User: The target is the MTTase N-terminal domain of tRNA-2-methylthio-N(6)-dimethylallyladenosine synthase from Thermosynechococcus vestitus.

Target sequence: RRYYITTFGCQMNKADSERMAGILEAMGLELAAEPDEADVLLYNTCTIRDNAEQKLYSYLGRQAKRKHQDPNLTLIVAGCVAQQEGEQLLRRVPEVDLVMGPQYANRLGELLEQVWN

Starting antibody Fv, numbered sequentially along each chain: VH: QVQLQQSGPRLVRPSQTLSLTCAISGDSITNIYYEWSWIRQSPSRGLEWLGRTTLGPLGDNKYAVSVESRITVNPDTSRNQFTLQLNSVTPEDTALYYCARYRIPPRPGEEPSYWGQGTLVTVSS VL: QSALTQPASVSGSPGQSITISCTGTSSNIGYYNDVHWYQQHPDKAPKVLLYEVSKRASGVSSRFSGSKSGNTASLTISGLQAEDQADYHCQSLDSNLYWVFGGGTKLTVL

Modelled complex:
Amino acid sequence: RRYYITTFGCQMNKADSERMAGILEAMGLELAAEPDEADVLLYNTCTIRDNAEQKLYSYLGRQAKRKHQDPNLTLIVAGCVAQQEGEQLLRRVPEVDLVMGPQYANRLGELLEQVWN
Amino acid sequence: QVQLQQSGPRLVRPSQTLSLTCAISGDSITNIYYEWSWIRQSPSRGLEWLGRTTLGPLGDNKYAVSVESRITVNPDTSRNQFTLQLNSVTPEDTALYYCARYRIPPRPGEEPSYWGQGTLVTVSS
Amino acid sequence: QSALTQPASVSGSPGQSITISCTGTSSNIGYYNDVHWYQQHPDKAPKVLLYEVSKRASGVSSRFSGSKSGNTASLTISGLQAEDQADYHCQSLDSNLYWVFGGGTKLTVL
């Protein structure tokens, strides 16, 4: 399986993205060249930027359509926008598999096992 | 085969605490996709959602405004069950109480909810 | 008094179609698509018929359909049968993520 992480925002988000990439690679996943080649897509988002929410929902809309034809796609939304939106994100985009705040970055592997089980 | 088995007293005196238990089999209370809810039904008010607990990264407790000052819903992961506690009951709390599991979000091919058998609780002197 | 308004009763003859309405506000029915419908026979727990407005639960006949327009959701039962005689409840998620129910509708099959 391949993964791709799209990071929106500041240096703190980039550090979390690197941490999560390490966890995914420890689970045996390889980095995809592009989002469209990934089996696991993670969007790591920041709350400070006005457009981050709109961009996130735009990307999720495209991936939701893709997931209807490829049910094995795993969609993850992490970071501060994920924490801010919380359950509303799942109600708006039911195709998302996991929504988690930044405090859960180190537990990504544990949570992802529940998603797949 | 998911089953929700309810237990608890059927008669409670006014001002006491109503306590009900919902035991889960065929599923885990720690499943990140499920909401574990209490709902009651009476002739005068119909179905009334009381509150829920969820476990996982979005885990929280939510309680209906009408009972939020008196209600607690507690998960017990070691026993794979959850409880309802409703304090300071009055005869208006007489109802058929259900526990239920809802999937967040609903998914084709899975049951969107499972309900316990119901427990009729009468509050009177 | 229920957050969602349903007619107290409806009736129909076998073979007819009937519609049960569920009217709320822009803060519940009009906010999310999490609108569910339940059938409840006497002495039984409610059974989900429809979820997310129009999606049928497993094993539910295509005679049951649902829709939503603005702040009103509708359950339609076509080809009415004697076994459809039951109570029907609507449920909606509100903007604060609290569930609310309608008052229920008793369907009588004549």
């Amino acid at each position: 399986r391949r993964y791709y992480i799209t990071t929106f925002g500041c240096q703190m988000n980039k550090a979390d993205s690197e941490r999560m990439a390490g966890i995914l690679e420890a689970m045996g996943l390889e980095l995809a060249a592009e989002p469209d080649e990934a089996d696991v897509l993670l969007y790591n988002t920041c709350t400070i930027r006005d457009n981050a929410e709109q961009k996130l929902y735009s990307y999720l809309g495209r991936q939701a359509k893709r997931k209807h034809q490829d049910p094995n796609l795993t969609l993850i939304v992490a970071g501060c926008v994920a924490q801010q939106e919380g359950e509303q994100l799942l109600r708006r985009v039911p195709e998302v598999d996991l929504v988690m705040g930044p405090q859960y970055a180190n537990r990504l592997g544990e949570l992802l096992e529940q998603v797949w089980n | 085969q998911v089953q929700l088995q309810q237990s608890g007293p059927r008669l409670v005196r006014p001002s006491q605490t109503l306590s009900l238990t919902c035991a889960i089999s065929g599923d885990s209370i720690t499943n990140i996709y499920y909401e574990w809810s209490w709902i009651r039904q009476s002739p005068s008010r119909g179905l009334e959602w009381l509150g829920r607990t969820t476990l996982g990264p979005l885990g929280d407790n939510k309680y209906a405004v009408s009972v939020e000052s008196r209600i607690t819903v507690n998960p017990d992961t070691s026993r794979n069950q959850f409880t309802l506690q409703l304090n300071s009951v009055t005869p208006e709390d007489t109802a058929l109480y259900y526990c239920a599991r809802y999937r967040i979000p609903p998914r084709p091919g899975e049951e969107p909810s499972y309900w316990g058998q119901g427990t009729l609780v009468t509050v009177s002197s | 008094q229920s957050a969602l308004t349903q007619p107290a009763s409806v009736s129909g003859s076998p073979g007819q179609s009937i519609t049960i309405s569920c009217t709320g506000t822009s803060s519940n029915i009009g906010y999310y698509n999490d609108v569910h419908w339940y059938q409840q026979h006497p002495d039984k727990a409610p059974k989900v018929l429809l979820y997310e407005v129009s999606k049928r639960a497993s094993g539910v006949s295509s005679r049951f359909s649902g829709s939503k327009s603005g702040n009103t959701a509708s359950l339609t039962i076509s080809g009415l049968q004697a076994e459809d005689q039951a109570d029907y409840h609507c449920q909606s998620l509100d903007s604060n993520l609290y569930w609310v129910f309608g008052g229920g509708t008793k369907l009588t099959v004549l």

Expert: All structures and binding changes here are computed rather than measured, reflecting how a structure prediction rates each mutant's interface.

User: What happens with VH Ile104 to Leu and VH Pro105 to Leu, both in CDR-H3?

Expert: Predicted binding is essentially unchanged, so the start remains the working design. VH Leu104 still touches target Glu87 but loses Arg91, and VH Leu105 lies against target Leu90 on the same helix, whereas the proline met Pro94 in a loop. New backbone hydrogen bonds to target Tyr104 and Gln114 may offset a lost salt bridge between VH Glu35 and target Arg91.

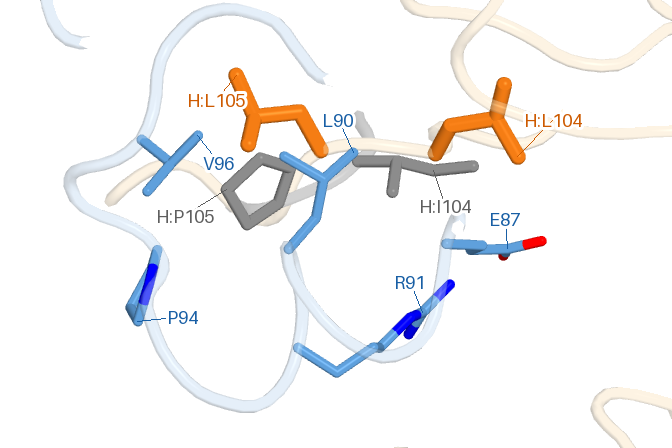
VH Ile104 to Leu and Pro105 to Leu, with old side chains gray, new ones orange, and target residues including Glu87, Leu90, Arg91 and Pro94 blue. In every panel, a dashed line is a polar contact in that particular model; the text follows the consensus of the predictions, so the two can differ.

User: And VH Pro105 to Leu alone?

Expert: That brings a large predicted loss. Proline rested against target Pro94, but this mutant cannot be placed reliably on the target. Proline may help shape the loop, though the contacts don't explain why leucine is tolerated alongside VH Leu104.

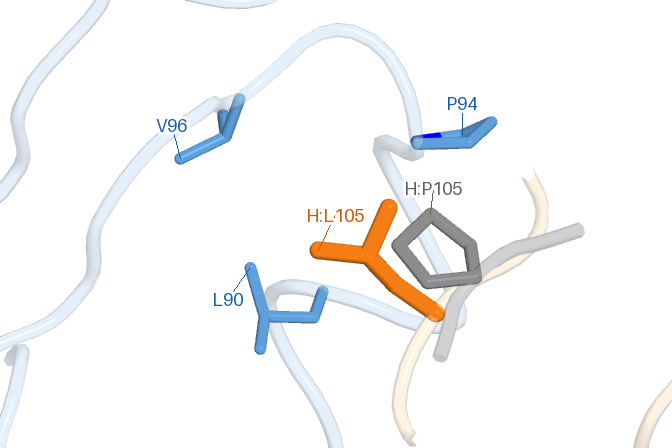
VH Pro105 to Leu, with target Leu90, Pro94 and Val96.

User: What about VH Ile104 to Leu with two CDR-L1 edits, VL Tyr32 to Phe and VL Asp34 to Glu?

Expert: The prediction stays about level, and the edits are not kept. All three positions still meet target Arg91, with VL Glu34 preserving the salt bridge. VL Phe32 lacks the hydroxyl to hydrogen bond with target Gln88, which now pairs with the VL Ser95 backbone, perhaps compensating.

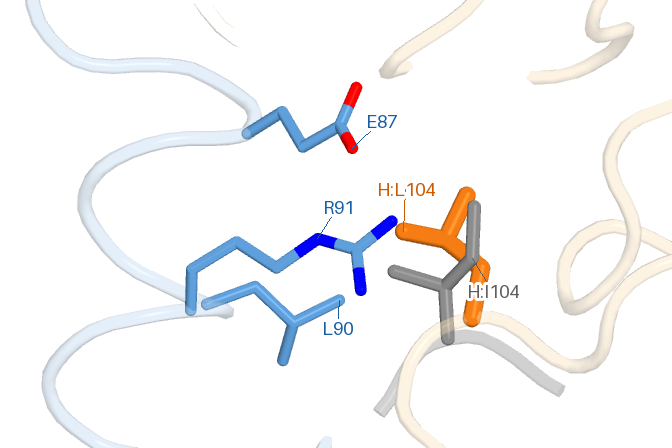
VH Ile104 to Leu, with target Glu87, Leu90 and Arg91.

User: How does VH Leu55 to Phe in CDR-H2 fare with VL Tyr32 to Phe?

Expert: The predicted loss is large. VH Leu55 had no consistent target contact, while VL Tyr32 met target Gln88 and Arg91, and the mutant has no dependable binding arrangement. Since VL Phe32 was tolerated earlier, the bulkier VH residue may disturb its loop, but that edit is not isolated.

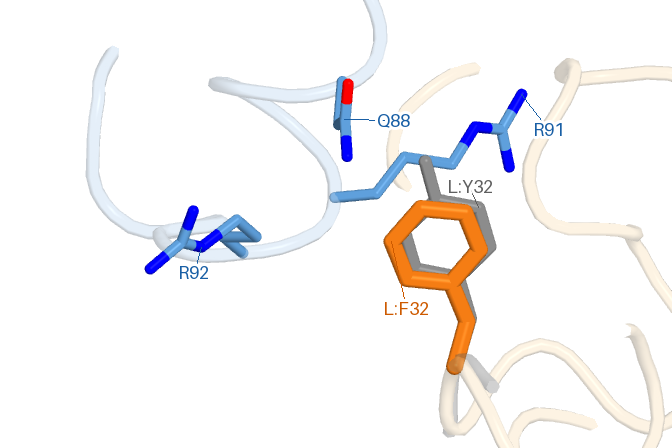
VL Tyr32 to Phe, with target Gln88, Arg91 and Arg92.

User: What do VH Pro57 to Ser and VH Leu58 to Ile do in CDR-H2?

Expert: They cause a large predicted loss. VH Pro57 nestled against target Met100, Tyr104 and Leu111, and VH Leu58 against target Gly86, Leu90 and Val99. This mostly hydrophobic surface may be sensitive to both polarity and shape, but the mutant's placement is too uncertain to interpret.

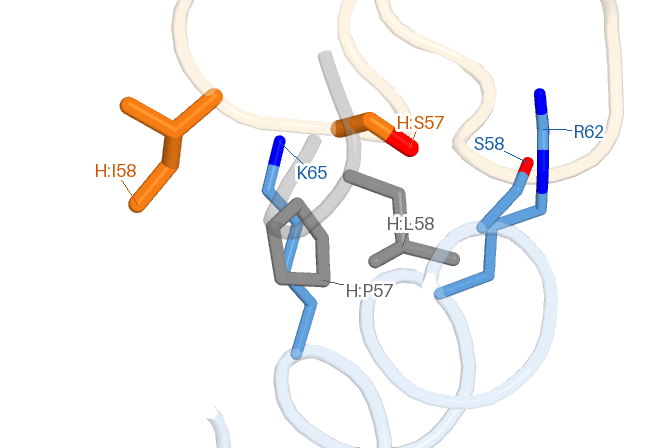
VH Pro57 to Ser and Leu58 to Ile, with the old binder overlaid on the new pose and target Ser58, Arg62 and Lys65 drawn.

User: Suppose VH Ile104 to Leu comes with VH Pro105 to Lys and, in CDR-L3, VL Trp99 to Ala?

Expert: This is a predicted gain, and all three edits enter the working design. Where proline only touched target Pro94, VH Lys105 hydrogen bonds to the backbone of target Pro94 and Val96 and lies against Asp97. Its long, amine-tipped side chain plausibly suits that loop's carbonyls. VH Leu104 retains target Arg91 but not Glu87, and VL Ala99 gives up a glancing contact with Arg91. The individual contributions are not separated.

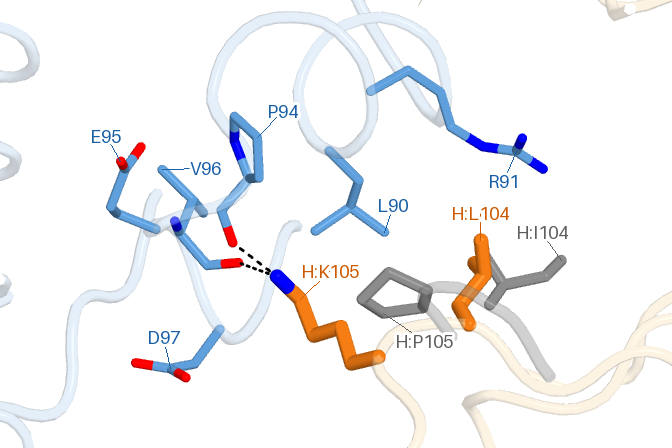
VH Pro105 to Lys and Ile104 to Leu, with the old binder overlaid on the new pose near target Arg91, Pro94, Val96 and Asp97.

User: From there, what about VH Asp60 to Ser in CDR-H2 and VL Leu97 to Phe in CDR-L3?

Expert: A predicted gain follows, so both join the working design. VL Leu97 covered target Glu87 and Gln88, and phenylalanine extends that coverage to Arg91. An aromatic face is a good partner for arginine, which may explain the benefit. VH position 60 has no lasting contact either way, although removing its charge could also matter.

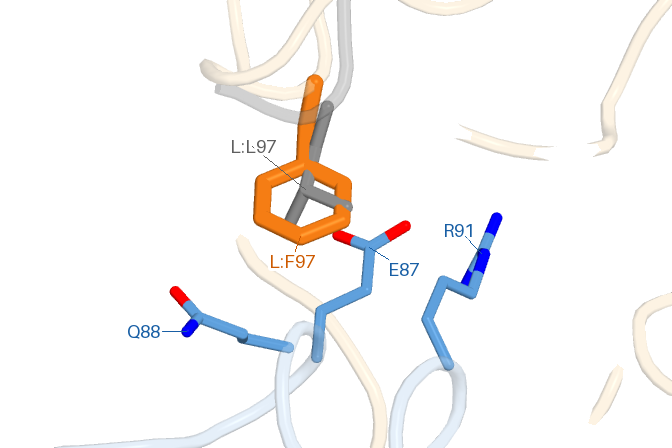
VL Leu97 to Phe, with target Glu87, Gln88 and Arg91.

User: What comes of VH Arg107 to Ser in CDR-H3 with VL Tyr32 to Val?

Expert: It is a predicted loss. VH Arg107 hydrogen bonded to the backbone of target Asn117, and the short serine does not. VL Val32 still touches target Arg91, but offers a smaller, nonaromatic surface. Either edit could be responsible.

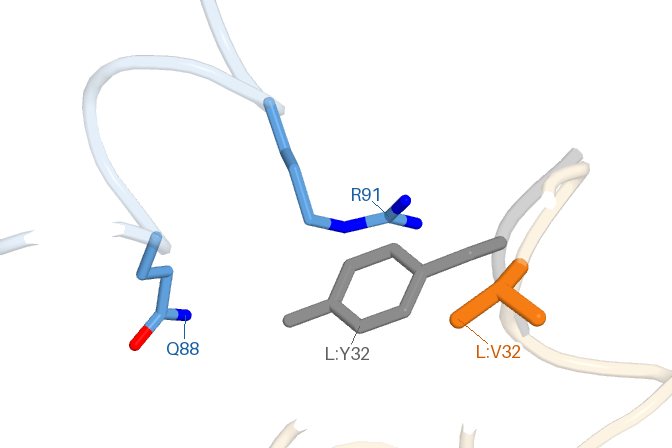
VL Tyr32 to Val, with target Gln88 and Arg91.

User: And VH Tyr33 to Trp in CDR-H1, together with VL Phe97 to His?

Expert: The pair produces a large predicted loss. VH Tyr33 hydrogen bonded to the target Asp97 backbone and leaned on Val115, whereas tryptophan merely rests against Asp97. VL His97 keeps target Glu87 and Gln88 but misses Arg91. Simply keeping rings at both positions appears insufficient.

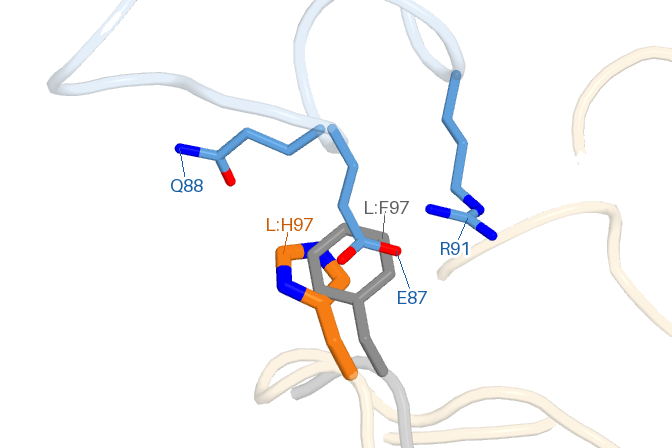
VL Phe97 to His, with target Glu87, Gln88 and Arg91.

User: How about VH Pro57 to Ser, VH Arg103 to Met in CDR-H3, and VL Tyr32 to Gly?

Expert: This mutant shows a predicted loss. The binder shifts, and VH Ser57 exchanges proline's contacts with target Met100 and Tyr104 for hydrogen bonds to the backbone of Val99 and Gly101. VL Gly32 loses target Arg91, which VH Met103 only grazes from a previously unengaged position. The added polar contacts seem not to repay the lost packing.

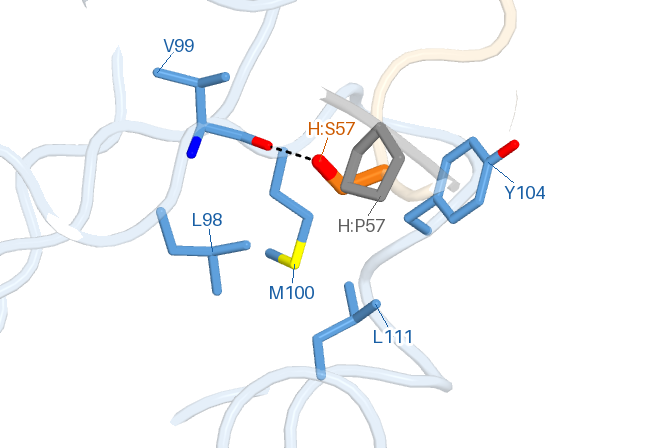
VH Pro57 to Ser, with target Val99, Met100, Tyr104 and Leu111.

User: What does VL Phe97 to Asp do by itself?

Expert: It gives a large predicted loss. Aspartate forms a salt bridge with target Arg91 and a hydrogen bond with Gln88, but the ring's packing against Glu87 and Arg91 disappears. VH Leu58 also loses target Leu90 and Leu98. Broad packing probably matters more here than an extra charge pair, especially as a carboxylate is costly to remove from water.

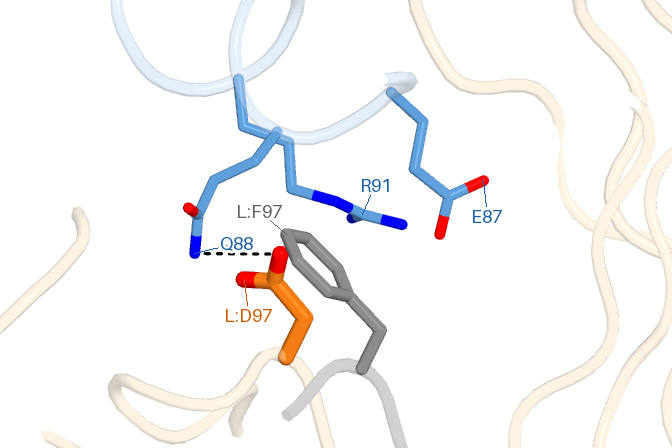
VL Phe97 to Asp, with target Glu87, Gln88 and Arg91.

User: What about VH Gly59 to Ala in CDR-H2 with VL Phe97 to Leu?

Expert: There is a slight predicted loss, so the working design stands. VL Leu97 holds target Glu87 and Gln88 without reaching Arg91, and VH Ala59 loses glycine's faint contact with Glu87. Neighbouring VH Pro57 and Leu58 also shed some hydrophobic contacts. Leucine seems a closer substitute for the ring than aspartate, presumably because it remains nonpolar.

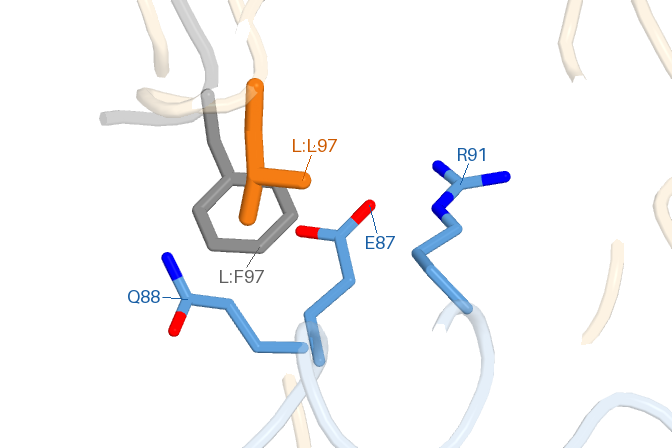
VL Phe97 to Leu, with target Glu87, Gln88 and Arg91.

User: How do VL Tyr32 to Leu and VL Asp34 to Pro fare?

Expert: A large predicted loss results. Both original residues engaged target Arg91, one by packing and the other through a salt bridge, and neither replacement maintains contact with the target. Proline may also distort CDR-L1.

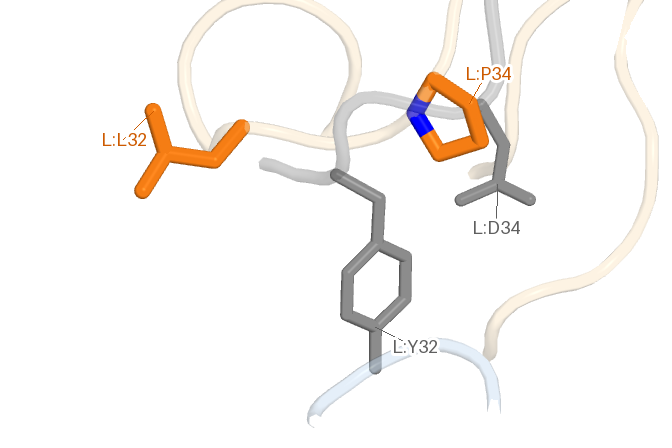
VL Tyr32 to Leu and Asp34 to Pro, with the old binder overlaid on the new pose.

User: What happens with VL Ala99 to Trp, restoring the starting residue?

Expert: It yields a predicted gain and is carried into the working design. Neither residue consistently touches the target, so the effect is probably indirect, perhaps through support of nearby loops. The VH Leu104 backbone now hydrogen bonds to target Arg91, and VH Pro106 settles against that arginine, although hydrogen bonds to target Val96 and Asn117 disappear. This suggests the earlier mutant that introduced alanine gained despite it.

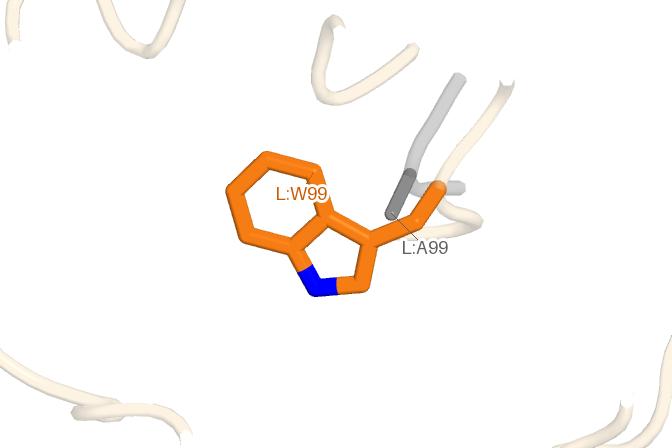
VL Ala99 to Trp in close-up.

User: And VH Ser60 to Asp with VL Tyr32 to Phe?

Expert: Together they give a predicted loss. VH position 60 remains out of steady contact, and VL Phe32 meets target Arg91 as tyrosine did, so the edited sites offer little explanation. Elsewhere, VL Phe97 loses target Arg91 and VH Gly56 loses its backbone hydrogen bond to target Tyr104, which may contribute.

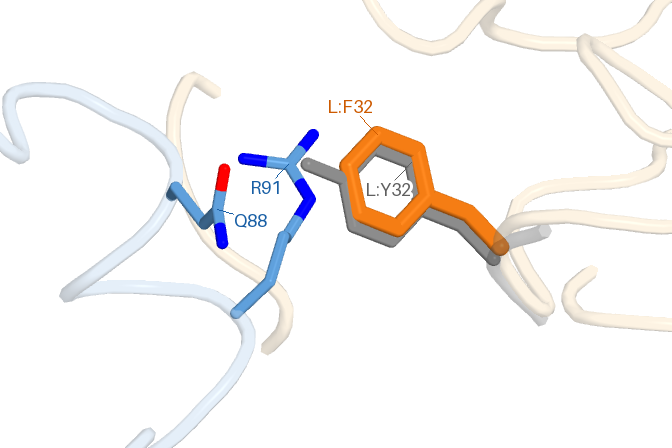
VL Tyr32 to Phe, with target Gln88 and Arg91.

User: What is the effect of VL Asp34 to Glu with VL Phe97 to Leu?

Expert: The outcome is a predicted loss. VL Glu34 preserves the salt bridge to target Arg91, but VL Leu97 lacks the ring's contact with that residue, and VH Pro106 loses it too. This fits a preference for enclosing the arginine, though the longer acid may share the blame.

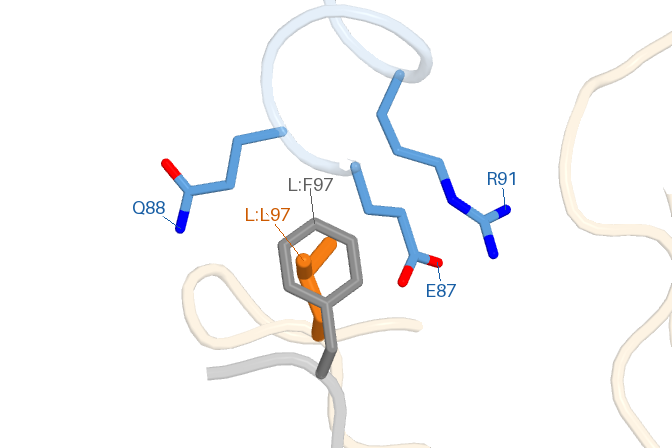
VL Phe97 to Leu, with target Glu87, Gln88 and Arg91.

User: What about VH Tyr33 to Lys?

Expert: That single edit causes a large predicted loss. Lysine reaches the backbone of target Asn117, giving up tyrosine's hydrogen bond to the Asp97 backbone and its packing against Val115. Together with the tryptophan mutant, this suggests the site favors a ring with a well-placed hydroxyl.

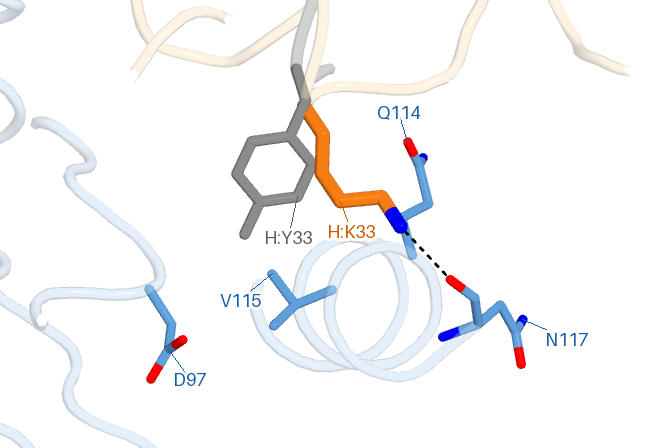
VH Tyr33 to Lys, with target Asp97, Gln114, Val115 and Asn117.

User: Which design comes out best overall?

Expert: The working design carrying VH Asp60 to Ser, VH Ile104 to Leu, VH Pro105 to Lys and VL Leu97 to Phe does, with a large predicted gain over the start and a confidently modelled interface.

Its sequence: VH: QVQLQQSGPRLVRPSQTLSLTCAISGDSITNIYYEWSWIRQSPSRGLEWLGRTTLGPLGSNKYAVSVESRITVNPDTSRNQFTLQLNSVTPEDTALYYCARYRLKPRPGEEPSYWGQGTLVTVSS VL: QSALTQPASVSGSPGQSITISCTGTSSNIGYYNDVHWYQQHPDKAPKVLLYEVSKRASGVSSRFSGSKSGNTASLTISGLQAEDQADYHCQSLDSNFYWVFGGGTKLTVL

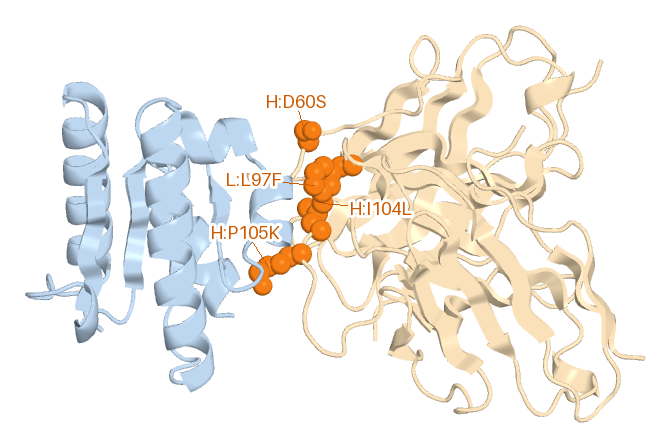
The whole final complex, with the target pale blue, the binder pale orange and side chains that differ from the start as orange spheres.

User: What does this target want from a binder?

Expert: The predictions favor surrounding target Arg91 with an acid at VL 34, aromatic rings at VL 32 and 97, and the VH Leu104 backbone and VH Pro106, while VH Arg52 pairs with target Glu87. They also favor nonpolar VH Pro57 and Leu58 against the target's hydrophobic strand and flanking helices, and hydrogen bond donors, VH Tyr33 and Lys105, against the backbone of its Pro94 to Asp97 loop. Bulky VL Trp99 is preferred to alanine even without steady target contact.

They disfavor replacing the rings at VH 33 or VL 97 with the charged residues tried, or stripping CDR-L1 of its contacts with target Arg91. In these models, a new hydrogen bond or salt bridge is generally a poor trade when it costs broad packing.